# Fitting a minibinder to a bacterial membrane protein

A tryptophan, the only one in the target sequence, lies on a strand beside loops rich in acidic and aromatic residues. The target is a bacterial integral membrane protein, possibly just one domain of it, and its partner is a helical minibinder of 68 residues.

Target sequence: MKELRLFLDYKCYPVWVYNDAGILKENDLPDELKQDEYLDEKLTCLQDEYDKLFIDTEIEFRYEAFKDEKEKEEFLHEFIEVQKYLKETLGKEYNIVNKILV

Starting binder: SLERLRELLERAKEAAEPFDGLSSREKRRLETFSSFLSSKAAPRMSPEKQAAIQLLLERIIEKAEAAQ

All structures and outcomes here come from computation, and none has been measured in an experiment. Each design makes swaps in the reference, the best binder so far, and is compared with it. The starting binder is the first reference.

## Helix 2 and the target's aspartates

What does R25Y/R28S do on helix 2? It is predicted to be very harmful. In the reference, binder R25 forms salt bridges with target D28 and D40, and binder R28 also pairs with D40. Without these arginines the binder cannot be placed reliably, which suggests that this acidic patch needs positive charge.

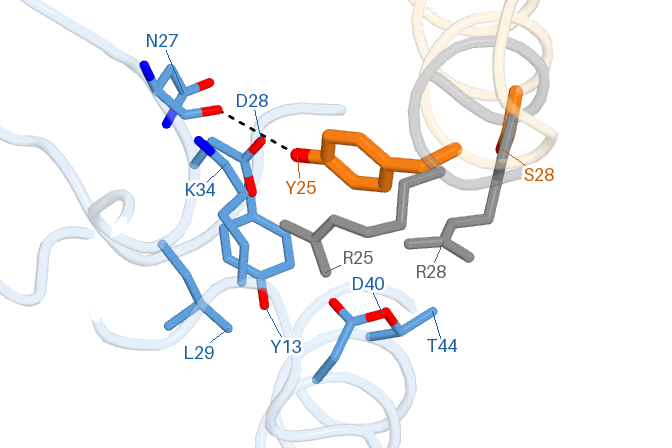
R25Y/R28S near target D28 and D40, with old side chains gray, new ones orange and target residues blue. Throughout, dashed lines are the polar contacts of just the one model drawn; some don't hold up in repeat predictions, and the text doesn't count them.

How does R29Y/F36Y fare on the same helix? The design is a much poorer predicted binder. Binder Y29 trades a salt bridge with target D28 for a hydrogen bond, while Y36 still rests on target Y10 and K11. Binder F33 also leaves target C12, so lost charge, disturbed packing or both may be responsible.

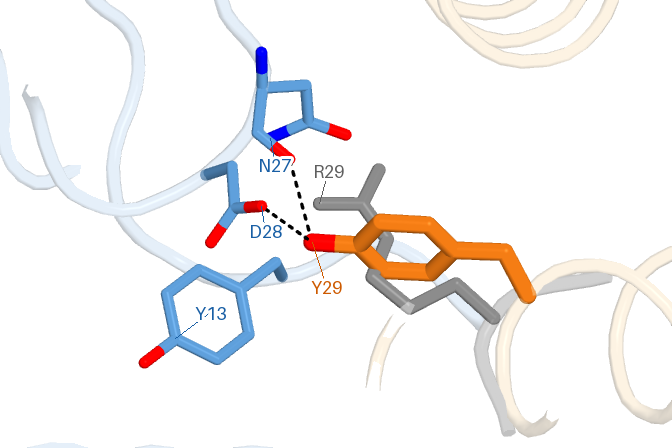
R29Y beside target Y13, N27 and D28.

## Helix 3 and the aromatic contacts

What follows from E48S/K49D on helix 3? The pair is predicted to be strongly deleterious. Serine hardly reaches target W16, against which binder E48 lies in the reference. At position 49, a salt bridge with target D9 gives way to neighboring negative charges, which probably repel.

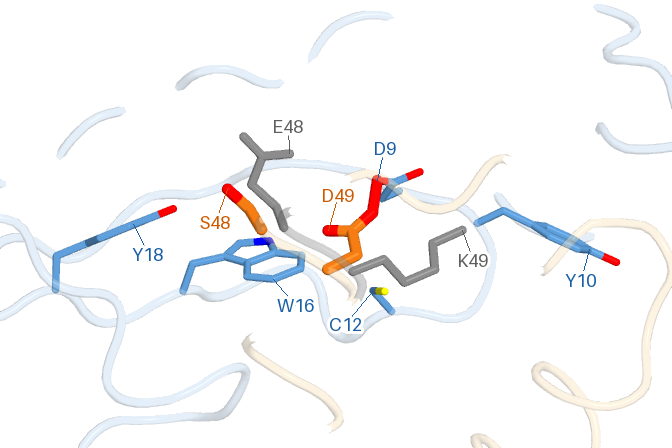
E48S/K49D near target D9, C12 and W16.

What about F36V/A52I, with a swap on each contacting helix? This design is expected to be a weaker binder. Binder I52 adds target L24 and E26 to its neighbors, but V36 no longer reaches target Y10, and binder F33 and L55 lose packing too. The added bulk apparently fails to offset these losses.

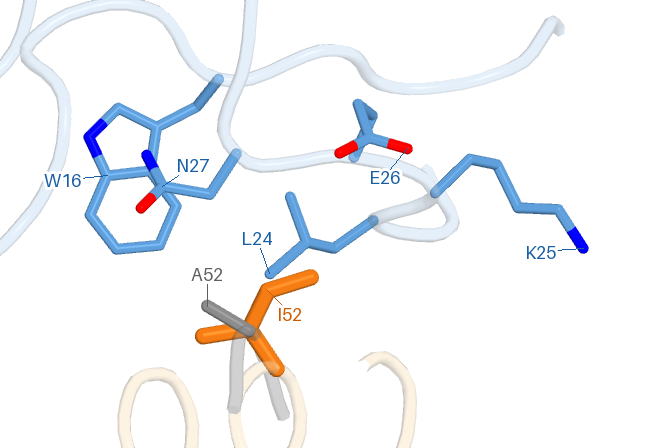
A52I among target W16, L24, E26 and N27.

## The connecting loop and its flanking helices

How does R28N/S39R compare? It is a far poorer predicted binder. In the binder's loop, R39 gains a salt bridge with target D56, which serine only grazes. However, N28 gives up the bridge to target D40, and binder F33, F36 and K40 all shed packing. A new charge pair need not improve an interface.

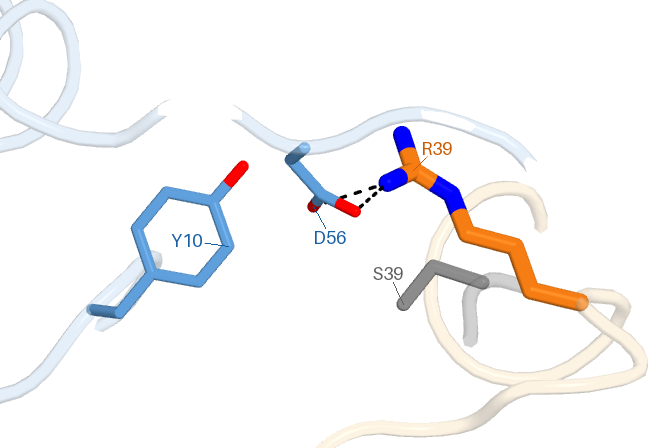
S39R near target Y10 and D56.

What happens with R29Q/K40L? The result is a better predicted binder and becomes the reference. Binder Q29 keeps a hydrogen bond to the backbone of target N27 but drops the bridge to D28. In the loop, L40 loses a backbone hydrogen bond and lies along target E58, I59 and E60. Nonpolar packing may suit that stretch, though neither swap is tested alone.

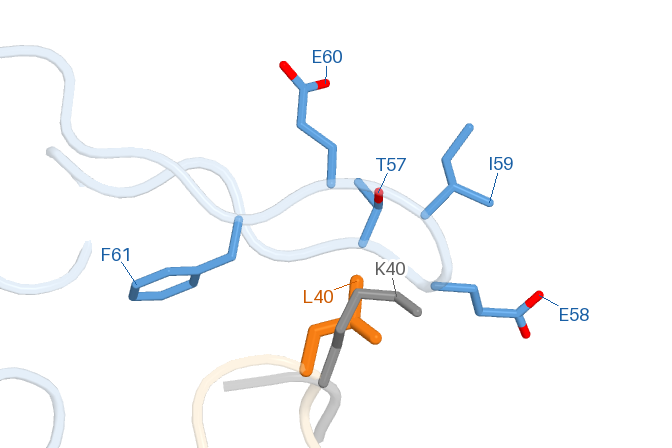
K40L beside target E58, I59 and E60.

What comes of the charge reversals R28E/E48R? They are predicted to be very harmful. Binder E28 loses arginine's contacts with target D40 and T44, plausibly because the aspartate repels it. Binder R48 lies against target F7 and W16, but forfeits the links to target R5 and Y18 that glutamate makes in this reference.

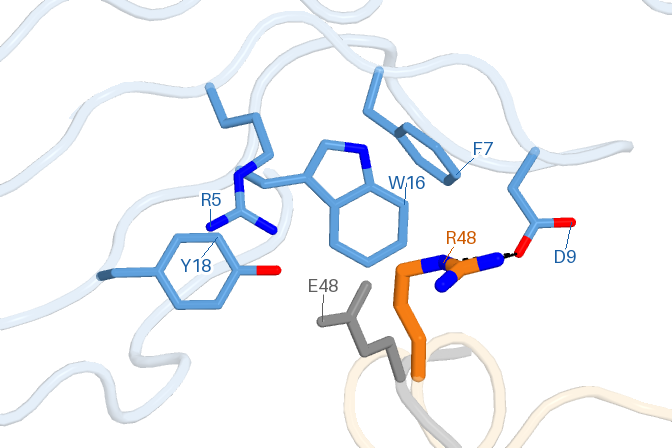
E48R among target R5, F7, W16 and Y18.

How do the isoleucines of F36I/L40I fare? A much weaker binder is expected. Like valine before it, binder I36 touches target K11 but misses Y10, hinting that the ring's reach matters. Binder I40 shifts its packing from target E58 toward F61, and its own effect cannot be separated here.

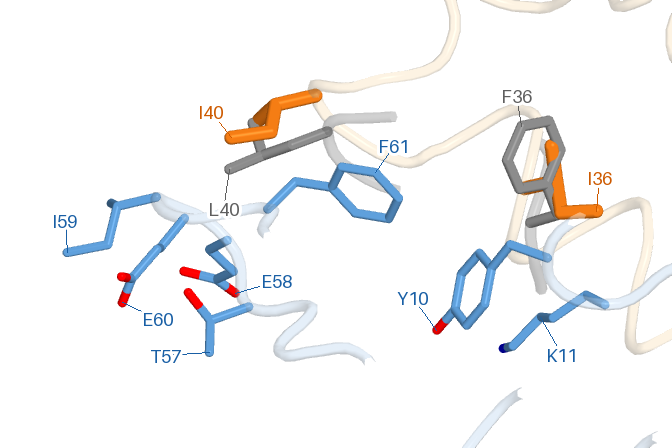
F36I/L40I with target Y10, K11 and the stretch from T57 to F61.

What does K49R/R59K do to helix 3? It is predicted to be deleterious, although the charges are unchanged. Binder R49 keeps the bridge to target D9, whereas K59 loses the bridge to target E26 and sits near the positive target K34. Binder S46 and E48 also lose polar contacts, so side-chain shape seems to matter alongside charge.

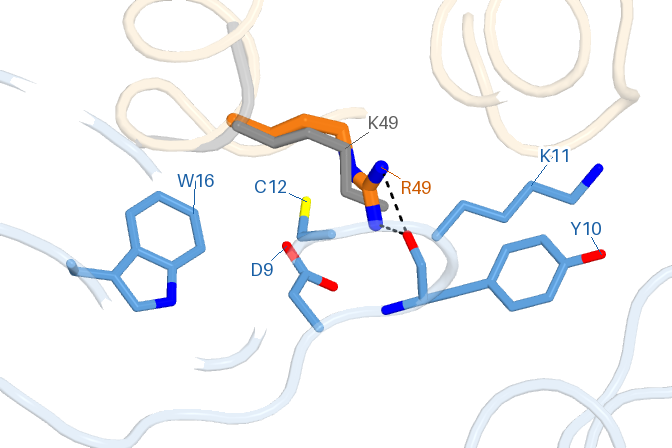
K49R near target D9, Y10 and C12.

Where does L40I/K49Q lead? The design is expected to be a stronger binder, and both swaps pass into the reference. Binder I40 now spans target E58 through F61. Q49 loses the salt bridge with target D9 but retains lysine's packing and its hydrogen bond to the backbone of target Y10. Binder Q29 meanwhile switches to target Q47 and the K11 backbone. Since I40 is acceptable here, F36I looks the likelier cause of the earlier F36I/L40I result.

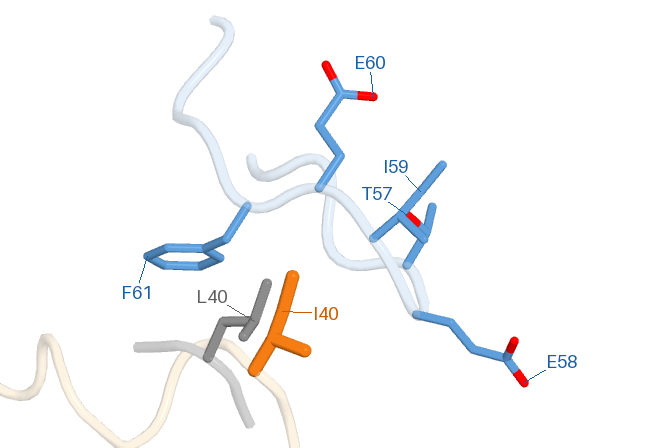
L40I along target E58, I59, E60 and F61.

What if I40K/Q49K restores the original lysines? That is predicted to be harmful. Binder K49 recovers its bridge to target D9, but K40 touches only target E58, and binder Q29 loses its new hydrogen bonds. These losses appear to outweigh the restored charge pair.

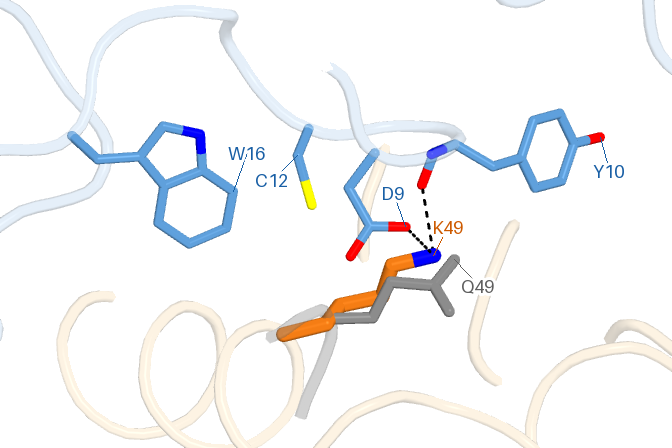
Q49K beside target D9, Y10 and C12.

## Charge and bulk across the binding face

How does R25W/A51I turn out? It gives a much poorer predicted binder. Binder W25 still leans on target Y13 and D28, but cannot reproduce arginine's salt bridges with D28 and D40. Closer contact between binder I51 and target L24 seems too little compensation.

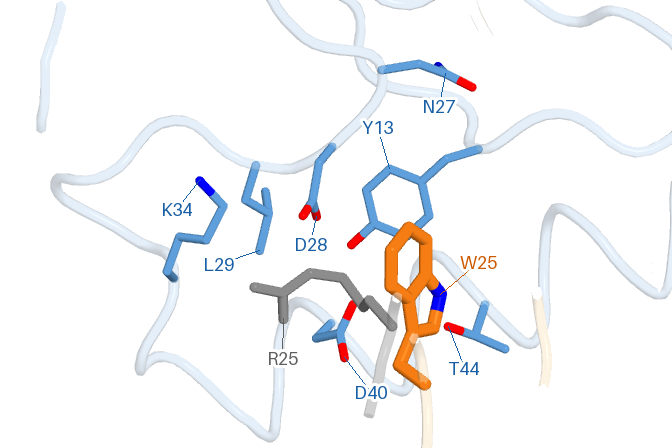
R25W among target Y13, D28 and D40.

What is the effect of R25D/Q49W? The swaps are predicted to be severely deleterious. No reliable model of the complex emerges, so the new contacts are unknown. An aspartate facing target D28 and D40 would probably be repelled, and tryptophan may crowd the target loop around D9.

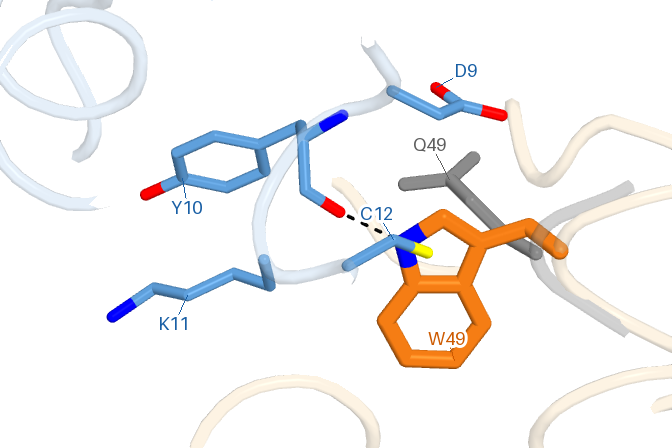
Q49W near target D9, Y10, K11 and C12.

What happens when A41L/A52R enlarges two alanines? The design is expected to be a far weaker binder. L41 keeps the contact with target F61, while R52 leaves target N27 and pairs with D9. The binder shifts, bringing its own E26 close to the target's E26. One or both positions may have little room to spare.

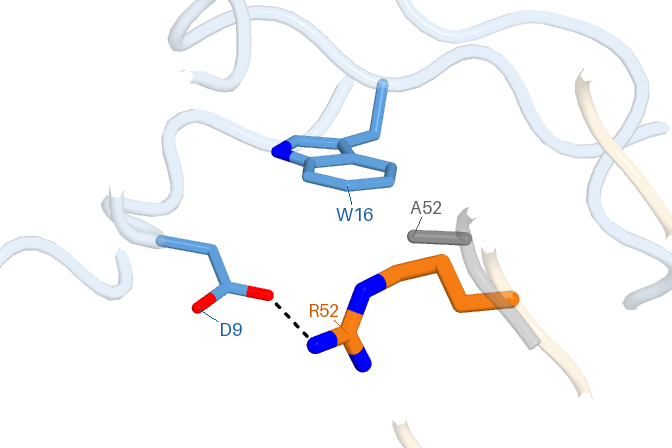
A52R near target D9 and W16, with the old binder laid onto the new pose.

How about I40K/Q50E? This is a poorer predicted binder. Binder K40 finds target D56 and the T57 backbone but abandons isoleucine's packing from E58 through F61. Position 50 makes no lasting contact in either form, which points toward the lysine without proving it responsible.

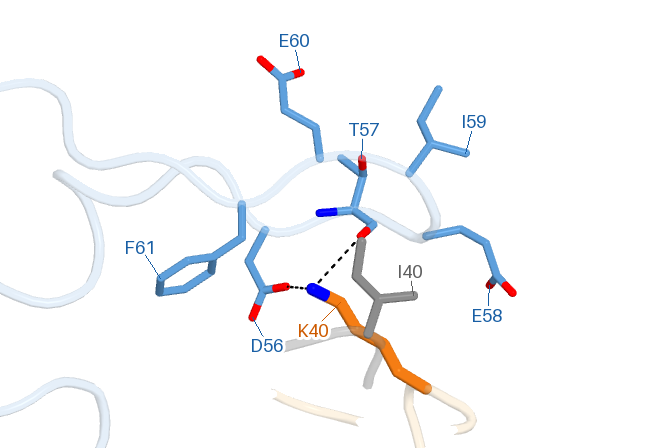
I40K beside the target stretch from D56 to F61.

## Helix 2 and the target's K11 loop

What does R28K/Q29D change? It is predicted to be highly harmful. Binder K28 pairs with target D48 instead of D40 and T44, and D29 loses glutamine's hydrogen bonds to target K11 and Q47. Binder F33 also comes away from target K11 and C12, suggesting a wider loosening of the helix.

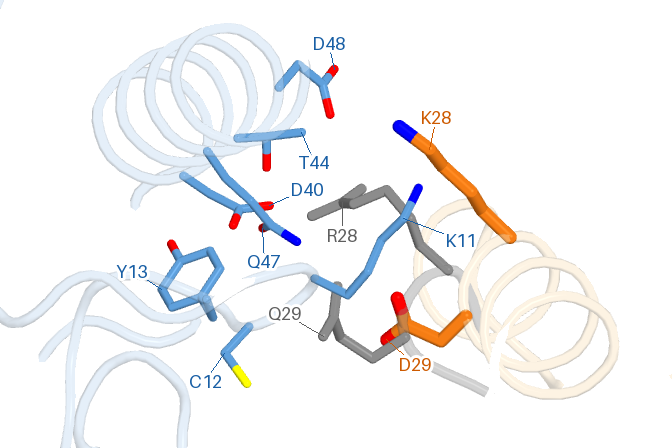
R28K/Q29D near target K11, D40, T44, Q47 and D48.

How does E17S/T32I fare? The pair is predicted to be beneficial and joins the reference. Binder position 17, on helix 1, has no stable target contact before or after. I32 lies against target K11 as threonine does, perhaps matching the lysine's hydrocarbon stem better, but the contacts alone do not explain the gain.

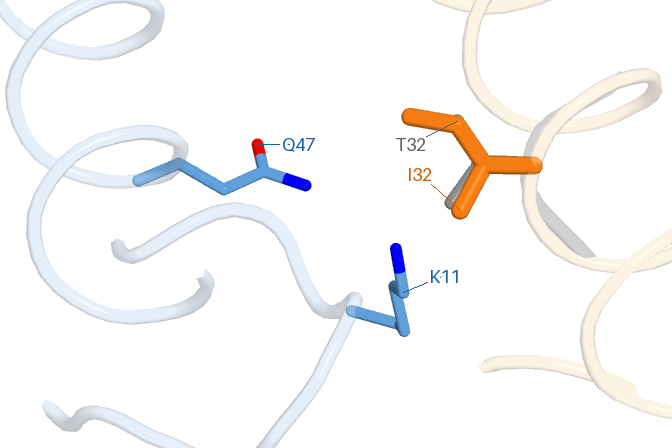
T32I beside target K11 and Q47.

What results from I32Q/S46K? The expectation is a much weaker binder. Binder Q32 leaves target K11 to hydrogen-bond with Q47, while binder Q29 loses its bonds to both, as though the glutamines compete. In the loop, K46 replaces a hydrogen bond to target D9 with a salt bridge, which does not rescue the design.

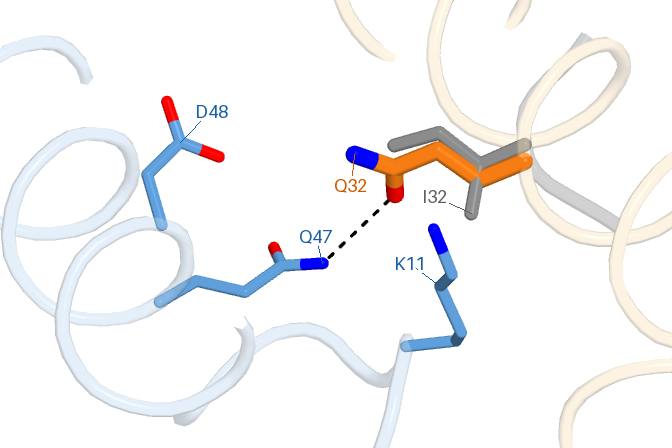
I32Q near target K11, Q47 and D48.

What does F33K/A41L bring? It is predicted to be strongly deleterious. Binder K33 hydrogen-bonds to the backbone of target K11 but loses the ring's packing on K11 and C12. L41 reaches target Y10 as well as F61, while binder I40 loses F61, possibly through crowding. Either swap could carry the cost.

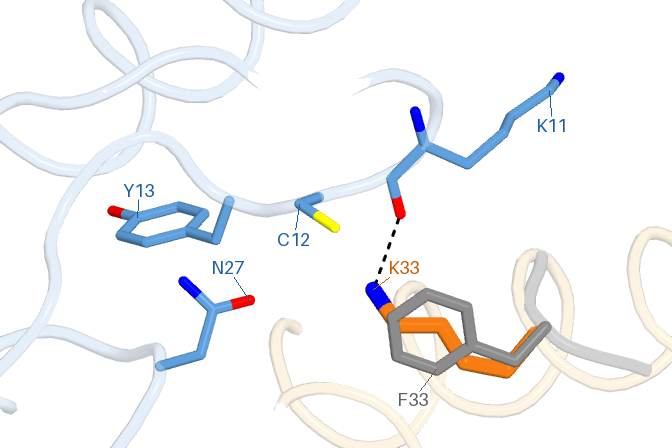
F33K among target K11, C12, Y13 and N27.

## The whole interface

The best design carries E17S/R29Q/T32I/K40I/K49Q. It is a far better predicted binder than the start, and its interface is modelled with confidence.

Final binder: SLERLRELLERAKEAASPFDGLSSREKRQLEIFSSFLSSIAAPRMSPEQQAAIQLLLERIIEKAEAAQ

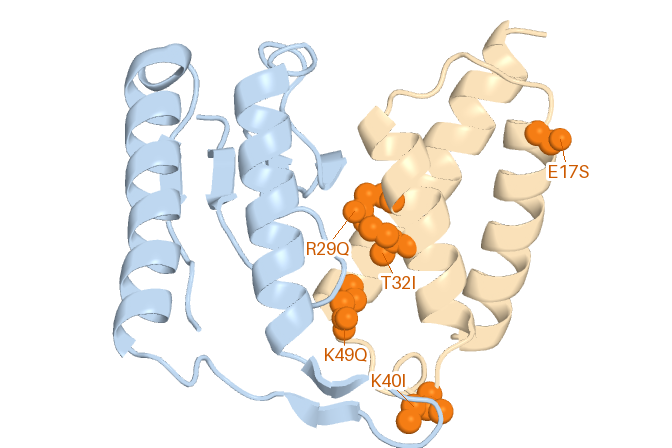
The final complex, with the target pale blue, the binder pale orange and side chains that differ from the start as orange spheres.

Because the swaps come in pairs, the preferences of single positions remain inferences. On helix 2, the predictions favor arginine at 25, facing target D28 and D40, and at 28, against target T44. They favor glutamine at 29 for hydrogen bonding, followed by the nonpolar I32, F33 and F36 over target Y10, K11 and C12.

In the binder's loop, they favor a branched hydrophobic residue at 40, along target E58 through F61, beside a small alanine at 41. On helix 3, the preferred design has a neutral glutamine at 49 bonding to the backbone of target Y10, alanine at 52 against target W16, and arginine at 59 paired with target E26.

The predictions argue against acidic residues at binder positions 25, 28, 29 and 49, against removing the rings at 33 and 36, and against extra bulk at 41 and 52. Acidic as this target is, designs that gain a salt bridge while losing established packing are repeatedly expected to be weaker binders.